The difficulty with this site was its mix of surfaces. A binder had to satisfy positive and negative charges, cover greasy patches on two helices, and follow a glycine-ended chain terminus that offered mostly backbone. A side chain that suited one of these could easily be wrong a few ångströms away.

The target was the DNA-binding response regulator MtrA from an Anaerolineae bacterium, and the binder was an antibody Fv with a heavy and a light chain. Everything below, structures and outcomes alike, was computed; nothing was measured. Numbering simply runs along each chain as shown.

Target: MSNLTKVLLVDDDPSTRHLFEAVLEYHNIQLMIAGSESEAVECLKETSPDIIVLDIVLPGKDGYKVLKTLRATPQCQCPVIATTAYYTLDSLPEFVQRGFDGYLLKPIHPENLVQYLEGVVGG

Starting antibody: VH: EVKLQQSGAELVKPGASVKLSCTASGFALRYRPSHWVKQRPGQGLEWIGRIIPSRENTKYDPKFQGKATITVDMYSNIAYLRLTSLTSEDTAVYYCGRIRDTGNKKLWGAGTTVTVSS VL: DIELTQSPSSVPVTLGESVSISCRSSTSVSDIEAFTSPYWFLQRPGQSPQLLIYYGFVRASGVSDRFSGSGSGTDFTLRISRVEAGDFGVYYCLQRYGSLFTFGSGTKLEIK

A model of the two together, with the target as the first chain:
């Protein structure tokens, strides 16, 4: 049985959303999308995803603070990975050390997305 | 206090089964994989398998398929490793732990020694 | 069928020296597997394993910046700068292959 059935994407970028929609539908993985921290919190009141993918450059919010808000939600105890177009590999270990379970640099390669998410959920 | 407390040493006969426990304190096992590792006397580490408790999803190294069964009781927050049809090759220390840091310092239990002797 | 070979199997080191430990996979891994592993552990005498590095280069909480991981493809390296007394023990790499994991053969770091 697959270890990945539900993903919450917190990202306001249309290209990223479209990529996740196409790839996850192909793999029969349920996708929930939020464009903001507040939308993500509302989604989490309804369901518990297997993993959350969080864009750390959401308008007006520090990615670490968003992570803390999500982790305060009783339904969000799953892995949370960061995604970004604007950080280098040198800066990403700090995010992971502060509580992210992993990271994806944009542009995200569709052929690797599910394997990576399954690896985080399973590792 | 965050820790993984493993059950005490086991002395068992060949052919028997044993069930080892690993109790988590200060965090929930439900949401992260629990891994089990074997170490024979004087030997290196061998990965046995892991479980994702919320999905009851298990994976085992092929060498342990049929030998090992990993479960988690999410209510009591205890991970288990069951070993069957024990032989002298199963004499080892068995560790439970996590392979990724989530801000915790103690990711591994102290180990449980299993001795299989006739 | 996947083997991780560590080299050297043993290395004597004087306090204050720097040392590198290699981990080589018997088969190529996907780019994503190479990116998300290996993990590095230290097992001091009589102790349980301690996570040092995960995802190839990310230091675990409380691990000194004297430890660094690098590499890609089939070849991965752990570097230990300015070796201290607490660094002696056996080092293991752990590599993900699909949904499975494999430990390397181990490298013993000893006082010269």

In the starting model, the heavy chain covered the target's N-terminal loop (Met1 to Thr5), the acidic Asp101 and the tail at Gly122 and Gly123. The light chain lay over Pro93, Val96, Asn112 and Tyr116. Each mutant below was compared with the baseline, meaning the best design up to that point.

### Heavy P33W with heavy N57Q

Heavy Pro33, in CDR-H1, packed against target Gly122 and Gly123. Heavy Asn57, in CDR-H2, packed on target Asn3 and hydrogen-bonded to the backbone of Met1. The first replacement put in a large aromatic ring, and the second lengthened an amide side chain by one carbon.

Predicted change in binding for the pair: a large decrease. The baseline stayed as it was. The model didn't settle on a trustworthy placement for this mutant, so there were no new contacts to read. Tryptophan's bulk may have been hard to fit beside the tail, but the pair was never separated.

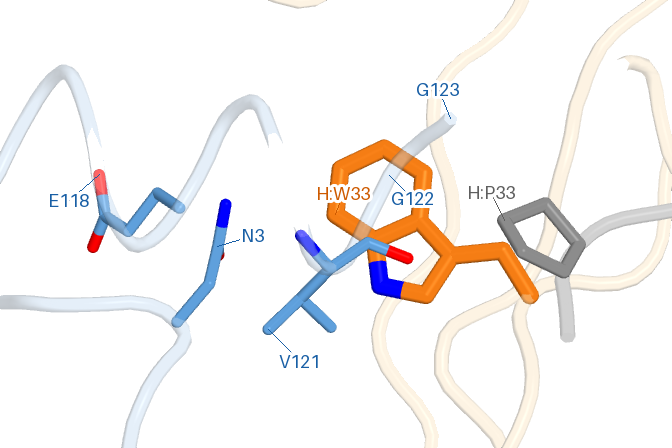
Heavy P33W beside target Asn3, Val121, Gly122 and Gly123, with the old side chain in gray, the new one in orange and the target's residues in blue. In every panel, a dashed line is a polar contact in that particular model; the text counts only contacts that most of the models share.

### Heavy I99S with light F57Y

Heavy Ile99, in CDR-H3, packed on target Gly123. Light Phe57, in CDR-L2, packed on target Pro93. Serine is small and polar where isoleucine is greasy, while tyrosine keeps the ring of phenylalanine and adds a hydroxyl.

I99S plus F57Y was scored, and the computed verdict was strongly detrimental. The baseline was kept. Again no reliable arrangement came out, so the new side chains couldn't be assigned contacts. Both replacements added polarity at a nonpolar contact, which may have contributed, though nothing here showed which one mattered more.

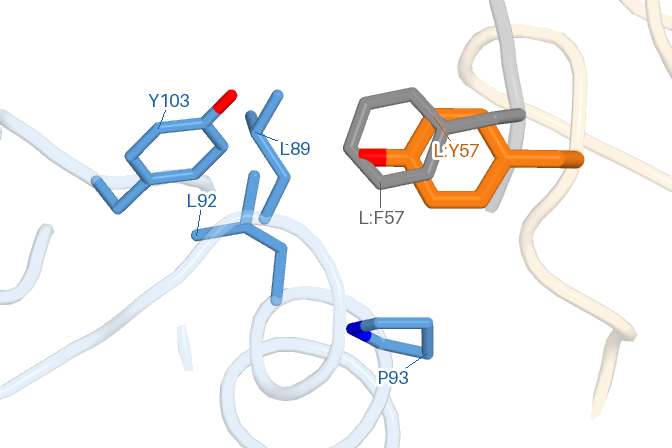
Light F57Y near target Leu89, Leu92, Pro93 and Tyr103.

### Light I32L with light R96Q

Light Ile32, in CDR-L1, packed on target Asn112 and Tyr116. Light Arg96, in CDR-L3, made only marginal contact with Gln115 and Gly119. The first replacement reshaped a greasy side chain without changing its size. The second swapped a long positive charge for a shorter, neutral amide.

If I had to sum up this pair in a word, it'd be "better", as a prediction. This mutant became the baseline. Leu32 kept Asn112 but lost Tyr116, while Gln96 hydrogen-bonded to the backbone of Gly119. That new bond is a plausible source of the gain, since a neutral amide suits exposed backbone. Elsewhere, heavy Arg100 lost its salt bridge with Asp101 and heavy Ile99 lost Gly123, while Arg100 and light Phe101 both picked up packing on Gly123.

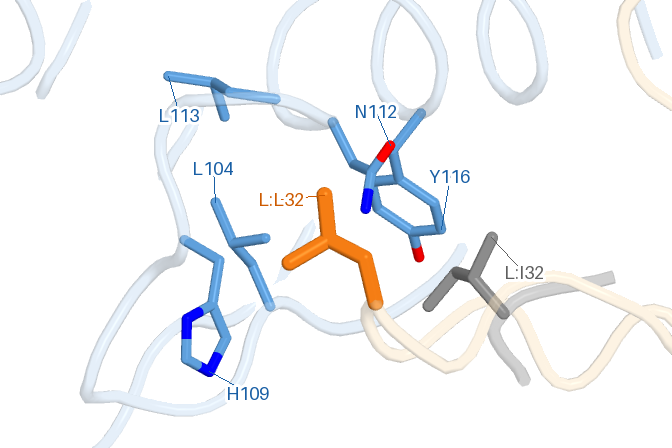
Light I32L near target Leu104, His109, Asn112, Leu113 and Tyr116, with the old binder laid onto the new pose.

### Light L32K with light Y55I

This mutant put a positive charge at light 32, where Leu32 packed on target Asn112. It also replaced light Tyr55, in CDR-L2, which packed on Val96 and hydrogen-bonded to the backbone of Asp101. Isoleucine has no polar group with which to make that bond.

Predicted change in binding: essentially none. The baseline kept Leu32 and Tyr55. Lys32 found no lasting contact with the target, and Ile55 still packed on Val96. Heavy Arg100 now hydrogen-bonded to the backbone of Asp101, which may have made up for the bond lost with Tyr55. Light Phe57 also let go of Pro93.

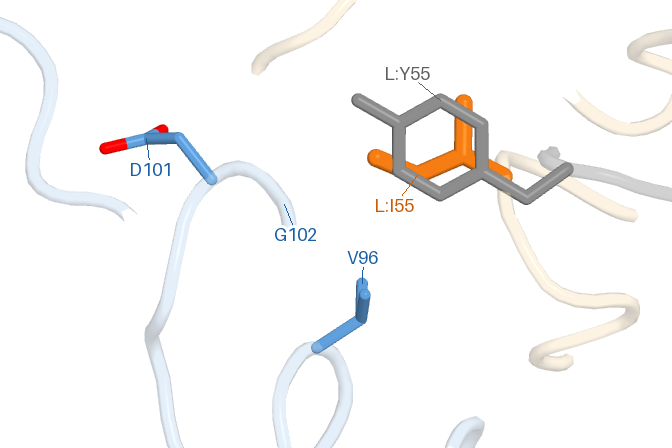
Light Y55I near target Val96, Asp101 and Gly102.

### Heavy R32Y with light S30N

Heavy Arg32, in CDR-H1, formed a salt bridge with target Asp101, although it also sat near the like-charged Arg71. Light Ser30, in CDR-L1, had no steady contact with the target. The heavy replacement exchanged a positive charge for a neutral aromatic ring; the light one exchanged a small polar side chain for a larger one.

The R32Y and S30N mutant was scored as well, and the model's verdict was heavily detrimental. The baseline didn't change. The prediction gave no dependable pose, so Tyr32's surroundings stayed unknown. Tyrosine can't replace arginine's charge opposite Asp101, and that is the likeliest reason, with the caveat that Asn30 came along too.

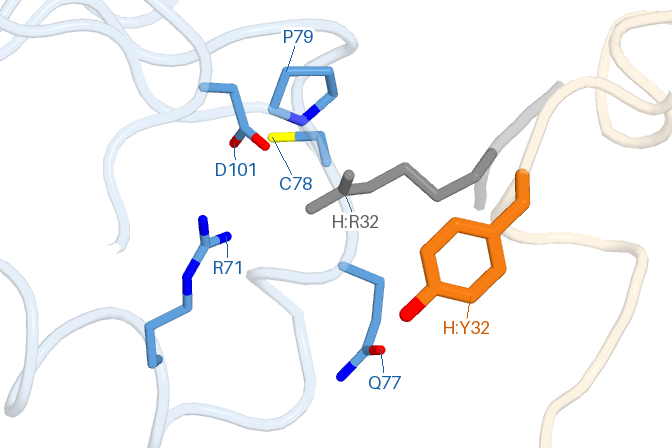
Heavy R32Y near target Arg71, Gln77, Cys78, Pro79 and Asp101.

### Light S30M with light E33K

Both positions were in CDR-L1, and neither Ser30 nor Glu33 had a steady contact with the target. Methionine brought a longer, greasy side chain, and lysine reversed the charge at 33.

In a word, the predicted effect was "neutral", and the baseline carried on with Ser30 and Glu33. Met30 and Lys33 made no steady contact either. With nothing touched before or after, a flat result was unsurprising.

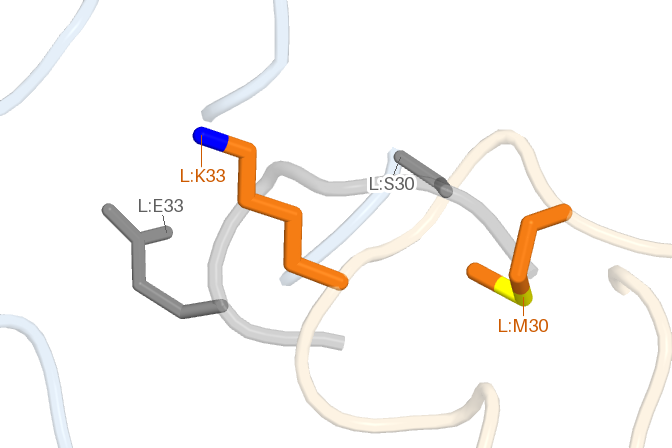
Light S30M and E33K, with the old binder laid onto the new pose and no target residue close enough to be drawn.

### Heavy I52V with light E33Y

Heavy Ile52, in CDR-H2, packed on target Asn3, Val121 and Gly122, and valine trimmed it by one carbon. Light Glu33, still without a steady contact, was replaced by tyrosine, which is large and aromatic.

Predicted change in binding for this pair: an increase. The mutant became the new baseline. Val52 kept Asn3 and Val121 but lost Gly122, while Tyr33 packed on Leu104 and Tyr116. The new aromatic contact probably helped, given that Lys33 had reached nothing, though I52V can't be ruled out as a contributor. Around them, heavy Asn57 gained Ser2 and light Ala34 gained Tyr103, while heavy Arg55 came close to the like-charged Lys6.

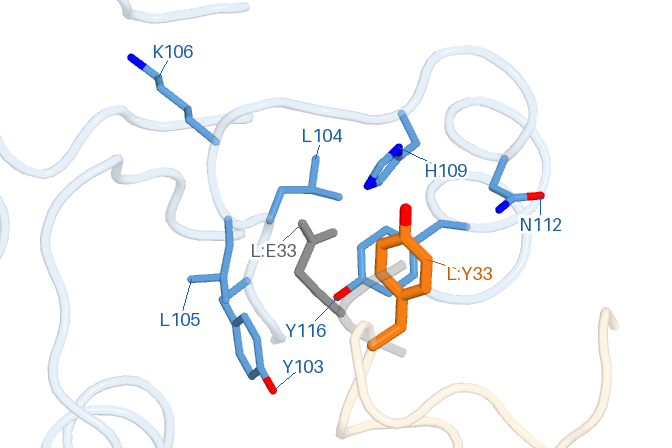
Light E33Y near target Tyr103, Leu104, Leu105, Lys106, His109, Asn112 and Tyr116.

### Heavy R32K with light Y54F

Heavy Arg32 was still paired with target Asp101 and still close to Arg71. Lysine kept the positive charge in a different shape. Light Tyr54, a framework residue, packed on Val96, and phenylalanine removed only its hydroxyl.

Scoring R32K plus Y54F gave a predicted verdict of detrimental, though not drastically so. The baseline held. Lys32 kept both the salt bridge and the nearby like charge, and Phe54 still packed on Val96. The listed contacts therefore don't explain the drop.

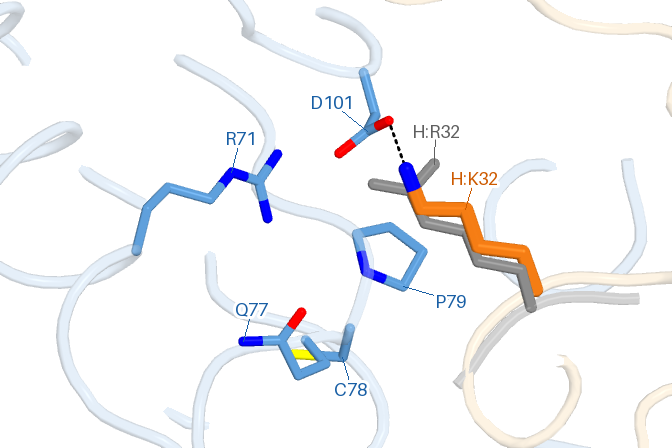
Heavy R32K near target Arg71, Gln77, Cys78, Pro79 and Asp101.

### Heavy P33G with heavy R100F

Heavy Pro33 packed on target Gly122 and Gly123, and glycine removed its side chain altogether. Heavy Arg100, in CDR-H3, packed on Val120 and Gly123 and hydrogen-bonded to the backbone of Val120. Phenylalanine could offer packing there, but no side-chain hydrogen bond.

Summed up in a word, the prediction was "worse", and by a wide margin. The baseline stayed put. No confident placement emerged, so the contacts of Gly33 and Phe100 were unknown. Losing Arg100's polar reach to the backbone is a reasonable suspect, but this mutant alone couldn't separate it from P33G.

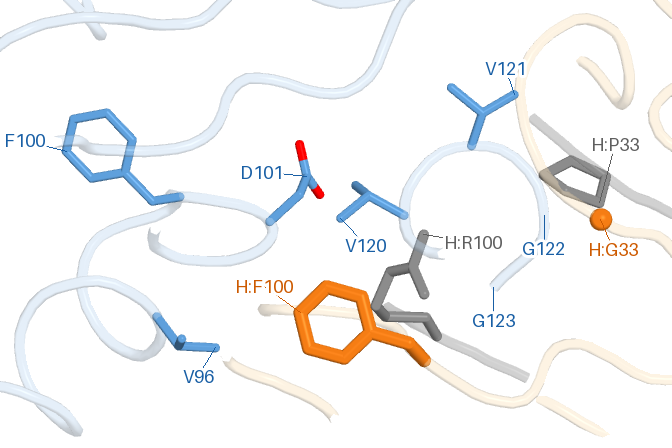
Heavy P33G and R100F near target Val96, Phe100, Asp101, Val120, Val121, Gly122 and Gly123.

### Light F35Q with light Y55I

Light Phe35, in CDR-L1, packed on target Tyr116, Gly119 and Val120. Light Tyr55 packed on Val96 and Asp101 and hydrogen-bonded to the backbone of Asp101. The first replacement turned a greasy ring into a polar amide, and the second brought back Y55I, tried earlier beside L32K.

Predicted change in binding: an increase, and this mutant became the baseline. Oddly, both new side chains touched less than the old ones: Gln35 only grazed Tyr103, and Ile55 only grazed Val96 and Asp101. The gains lay elsewhere. Light Tyr33 hydrogen-bonded to the backbone of His109, and heavy Arg100 made a backbone-to-backbone hydrogen bond with Gly123. A small resettling of the binder could account for this, but the contacts don't prove it.

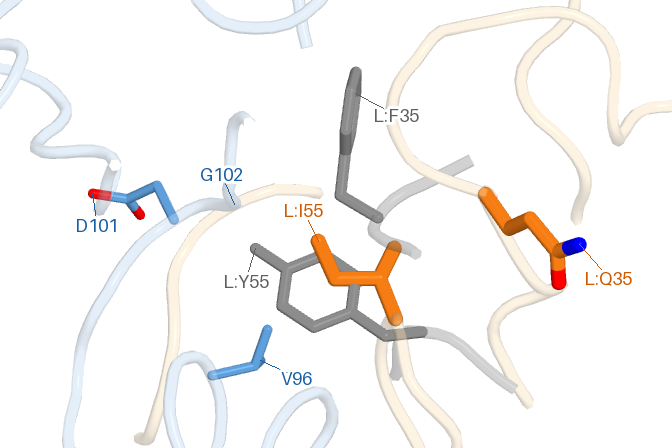
Light F35Q and Y55I near target Val96, Asp101 and Gly102, with the old binder laid onto the new pose.

### Heavy L29F with heavy R55T

Heavy Leu29, in CDR-H1, had no steady contact with the target. Heavy Arg55, in CDR-H2, was busy: it formed a salt bridge with target Asp50, hydrogen-bonded to Thr5 and packed on Asn3 and Thr5. Threonine is shorter and uncharged.

L29F plus R55T was scored with a predicted verdict of detrimental, and the baseline was retained. Phe29 touched nothing steadily, and Thr55 kept only Asn3. The lost charge pairing with Asp50 was the likeliest cause. Light Tyr33 also lost His109 and Asn112, while heavy Tyr31 gained Cys78.

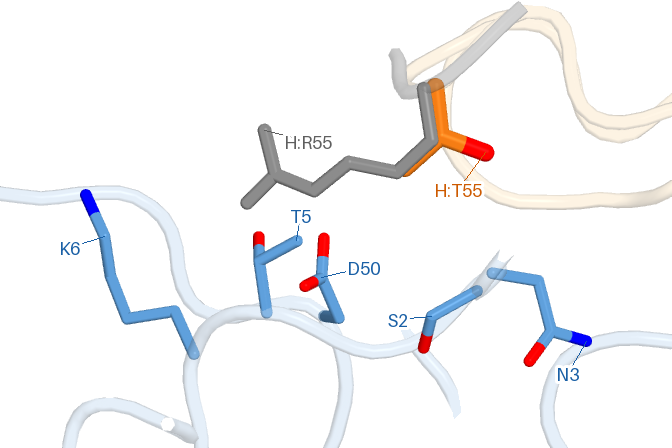
Heavy R55T near target Ser2, Asn3, Thr5, Lys6 and Asp50.

### Heavy R30T with light P38L

Neither heavy Arg30, in CDR-H1, nor light Pro38, in CDR-L1, had a steady contact with the target. One replacement removed a positive charge, and the other removed a rigid proline.

If I had to pick one word for the predicted result, it'd be "worse". The baseline was unchanged. Thr30 and Leu38 made no steady contacts, and the one listed loss was light Tyr33's packing on Asn112. That is too little to explain the outcome.

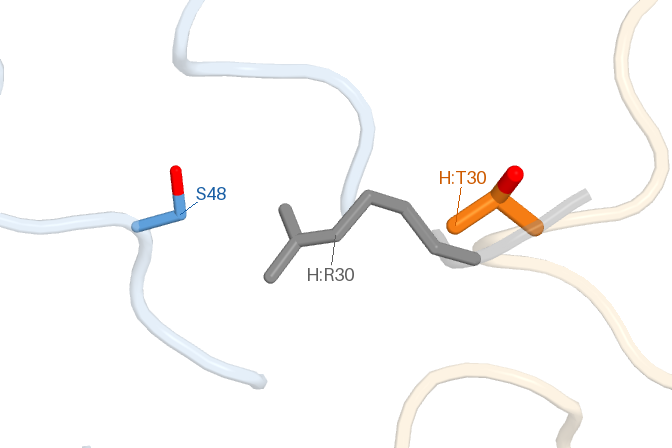
Heavy R30T near target Ser48.

### Heavy P33G with heavy R55T

This mutant combined two replacements already seen in other company. Heavy Pro33 packed on target Gly122 and Gly123, and heavy Arg55 held Asp50, Thr5 and Asn3.

Predicted change in binding: a decrease, so the baseline remained. Gly33 only skimmed Val121, Gly122 and Gly123, and Thr55 again kept just Asn3. The missing charge at 55 fits both R55T results, though each had a partner. Here P33G still gave a readable pose, which shifted some suspicion for the earlier, larger drop onto R100F. The baselines differed, so that is only a hint.

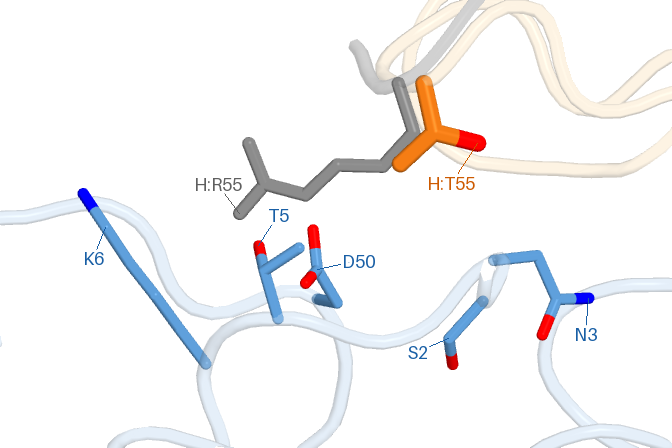
Heavy R55T near target Ser2, Asn3, Thr5, Lys6 and Asp50.

### Heavy R50F with light Y54N

Heavy Arg50, in CDR-H2, packed on target Gly122 and hydrogen-bonded to its backbone. Light Tyr54 packed on Val96. Phenylalanine took away the polar group at 50, and asparagine took away the ring at 54.

The R50F and Y54N mutant was scored, with a predicted verdict of severely detrimental. The baseline stood. No trustworthy pose was produced. Phe50 couldn't have made Arg50's side-chain hydrogen bond, which may be part of the reason, but the two replacements weren't tested apart.

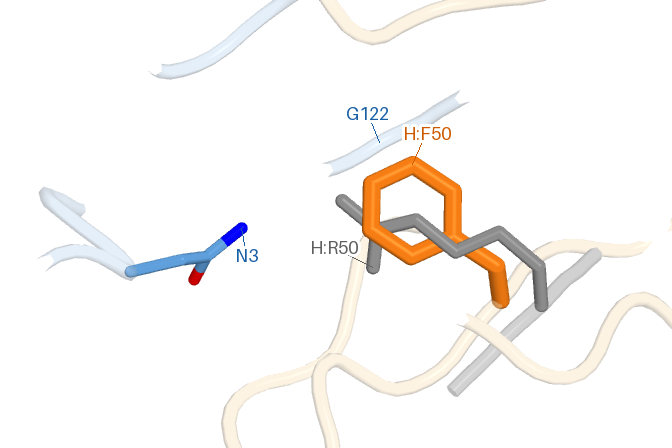
Heavy R50F near target Asn3 and Gly122.

### The overall best, and what this target wanted

The best design overall was the mutant that introduced light F35Q and Y55I. It also carried light I32L, E33Y and R96Q and heavy I52V, and it was predicted to be far better than the start, with a confident interface.

Final antibody: VH: EVKLQQSGAELVKPGASVKLSCTASGFALRYRPSHWVKQRPGQGLEWIGRIVPSRENTKYDPKFQGKATITVDMYSNIAYLRLTSLTSEDTAVYYCGRIRDTGNKKLWGAGTTVTVSS VL: DIELTQSPSSVPVTLGESVSISCRSSTSVSDLYAQTSPYWFLQRPGQSPQLLIYIGFVRASGVSDRFSGSGSGTDFTLRISRVEAGDFGVYYCLQQYGSLFTFGSGTKLEIK

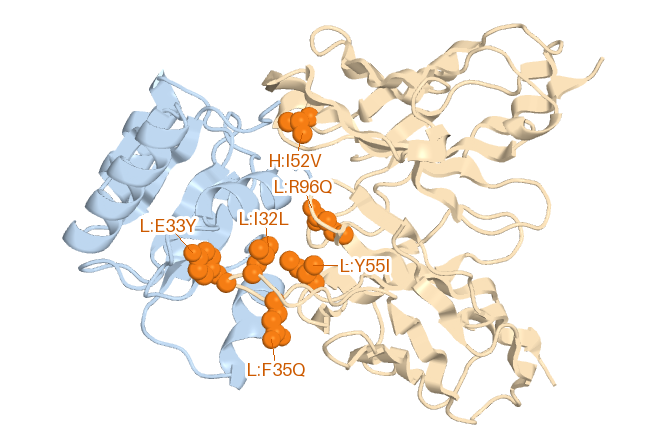
The whole final complex, with the target in pale blue, the binder in pale orange and the side chains that differ from the start as orange spheres.

On the heavy chain, the predictions favored arginine at four positions. Arg32 faced Asp101, and even lysine there came with a drop. Arg55 faced Asp50, and both mutants with threonine fell. Arg50 and Arg100 served the tail around Gly122 and Gly123, and the mutants that put phenylalanine at either one fell hard. Pro33 suited the same tail better than tryptophan or glycine, as far as paired replacements can show. Asn57 reached the N-terminal loop, and Val52 was enough beside Asn3 and Val121.

On the light chain, the predictions favored an aromatic residue at 33, between Leu104 and Asn112, and a neutral amide at 96 for the backbone of Gly119. Tyr54 was best left alone beside Val96. Positions 35 and 55 didn't need their original aromatic rings.

What the predictions advised against was removing charge opposite Asp50 or Asp101, or putting greasy rings where arginine met the backbone of the tail. Nearly every replacement was tested in a pair, so these lessons are best treated as strong hints, to be checked one replacement at a time.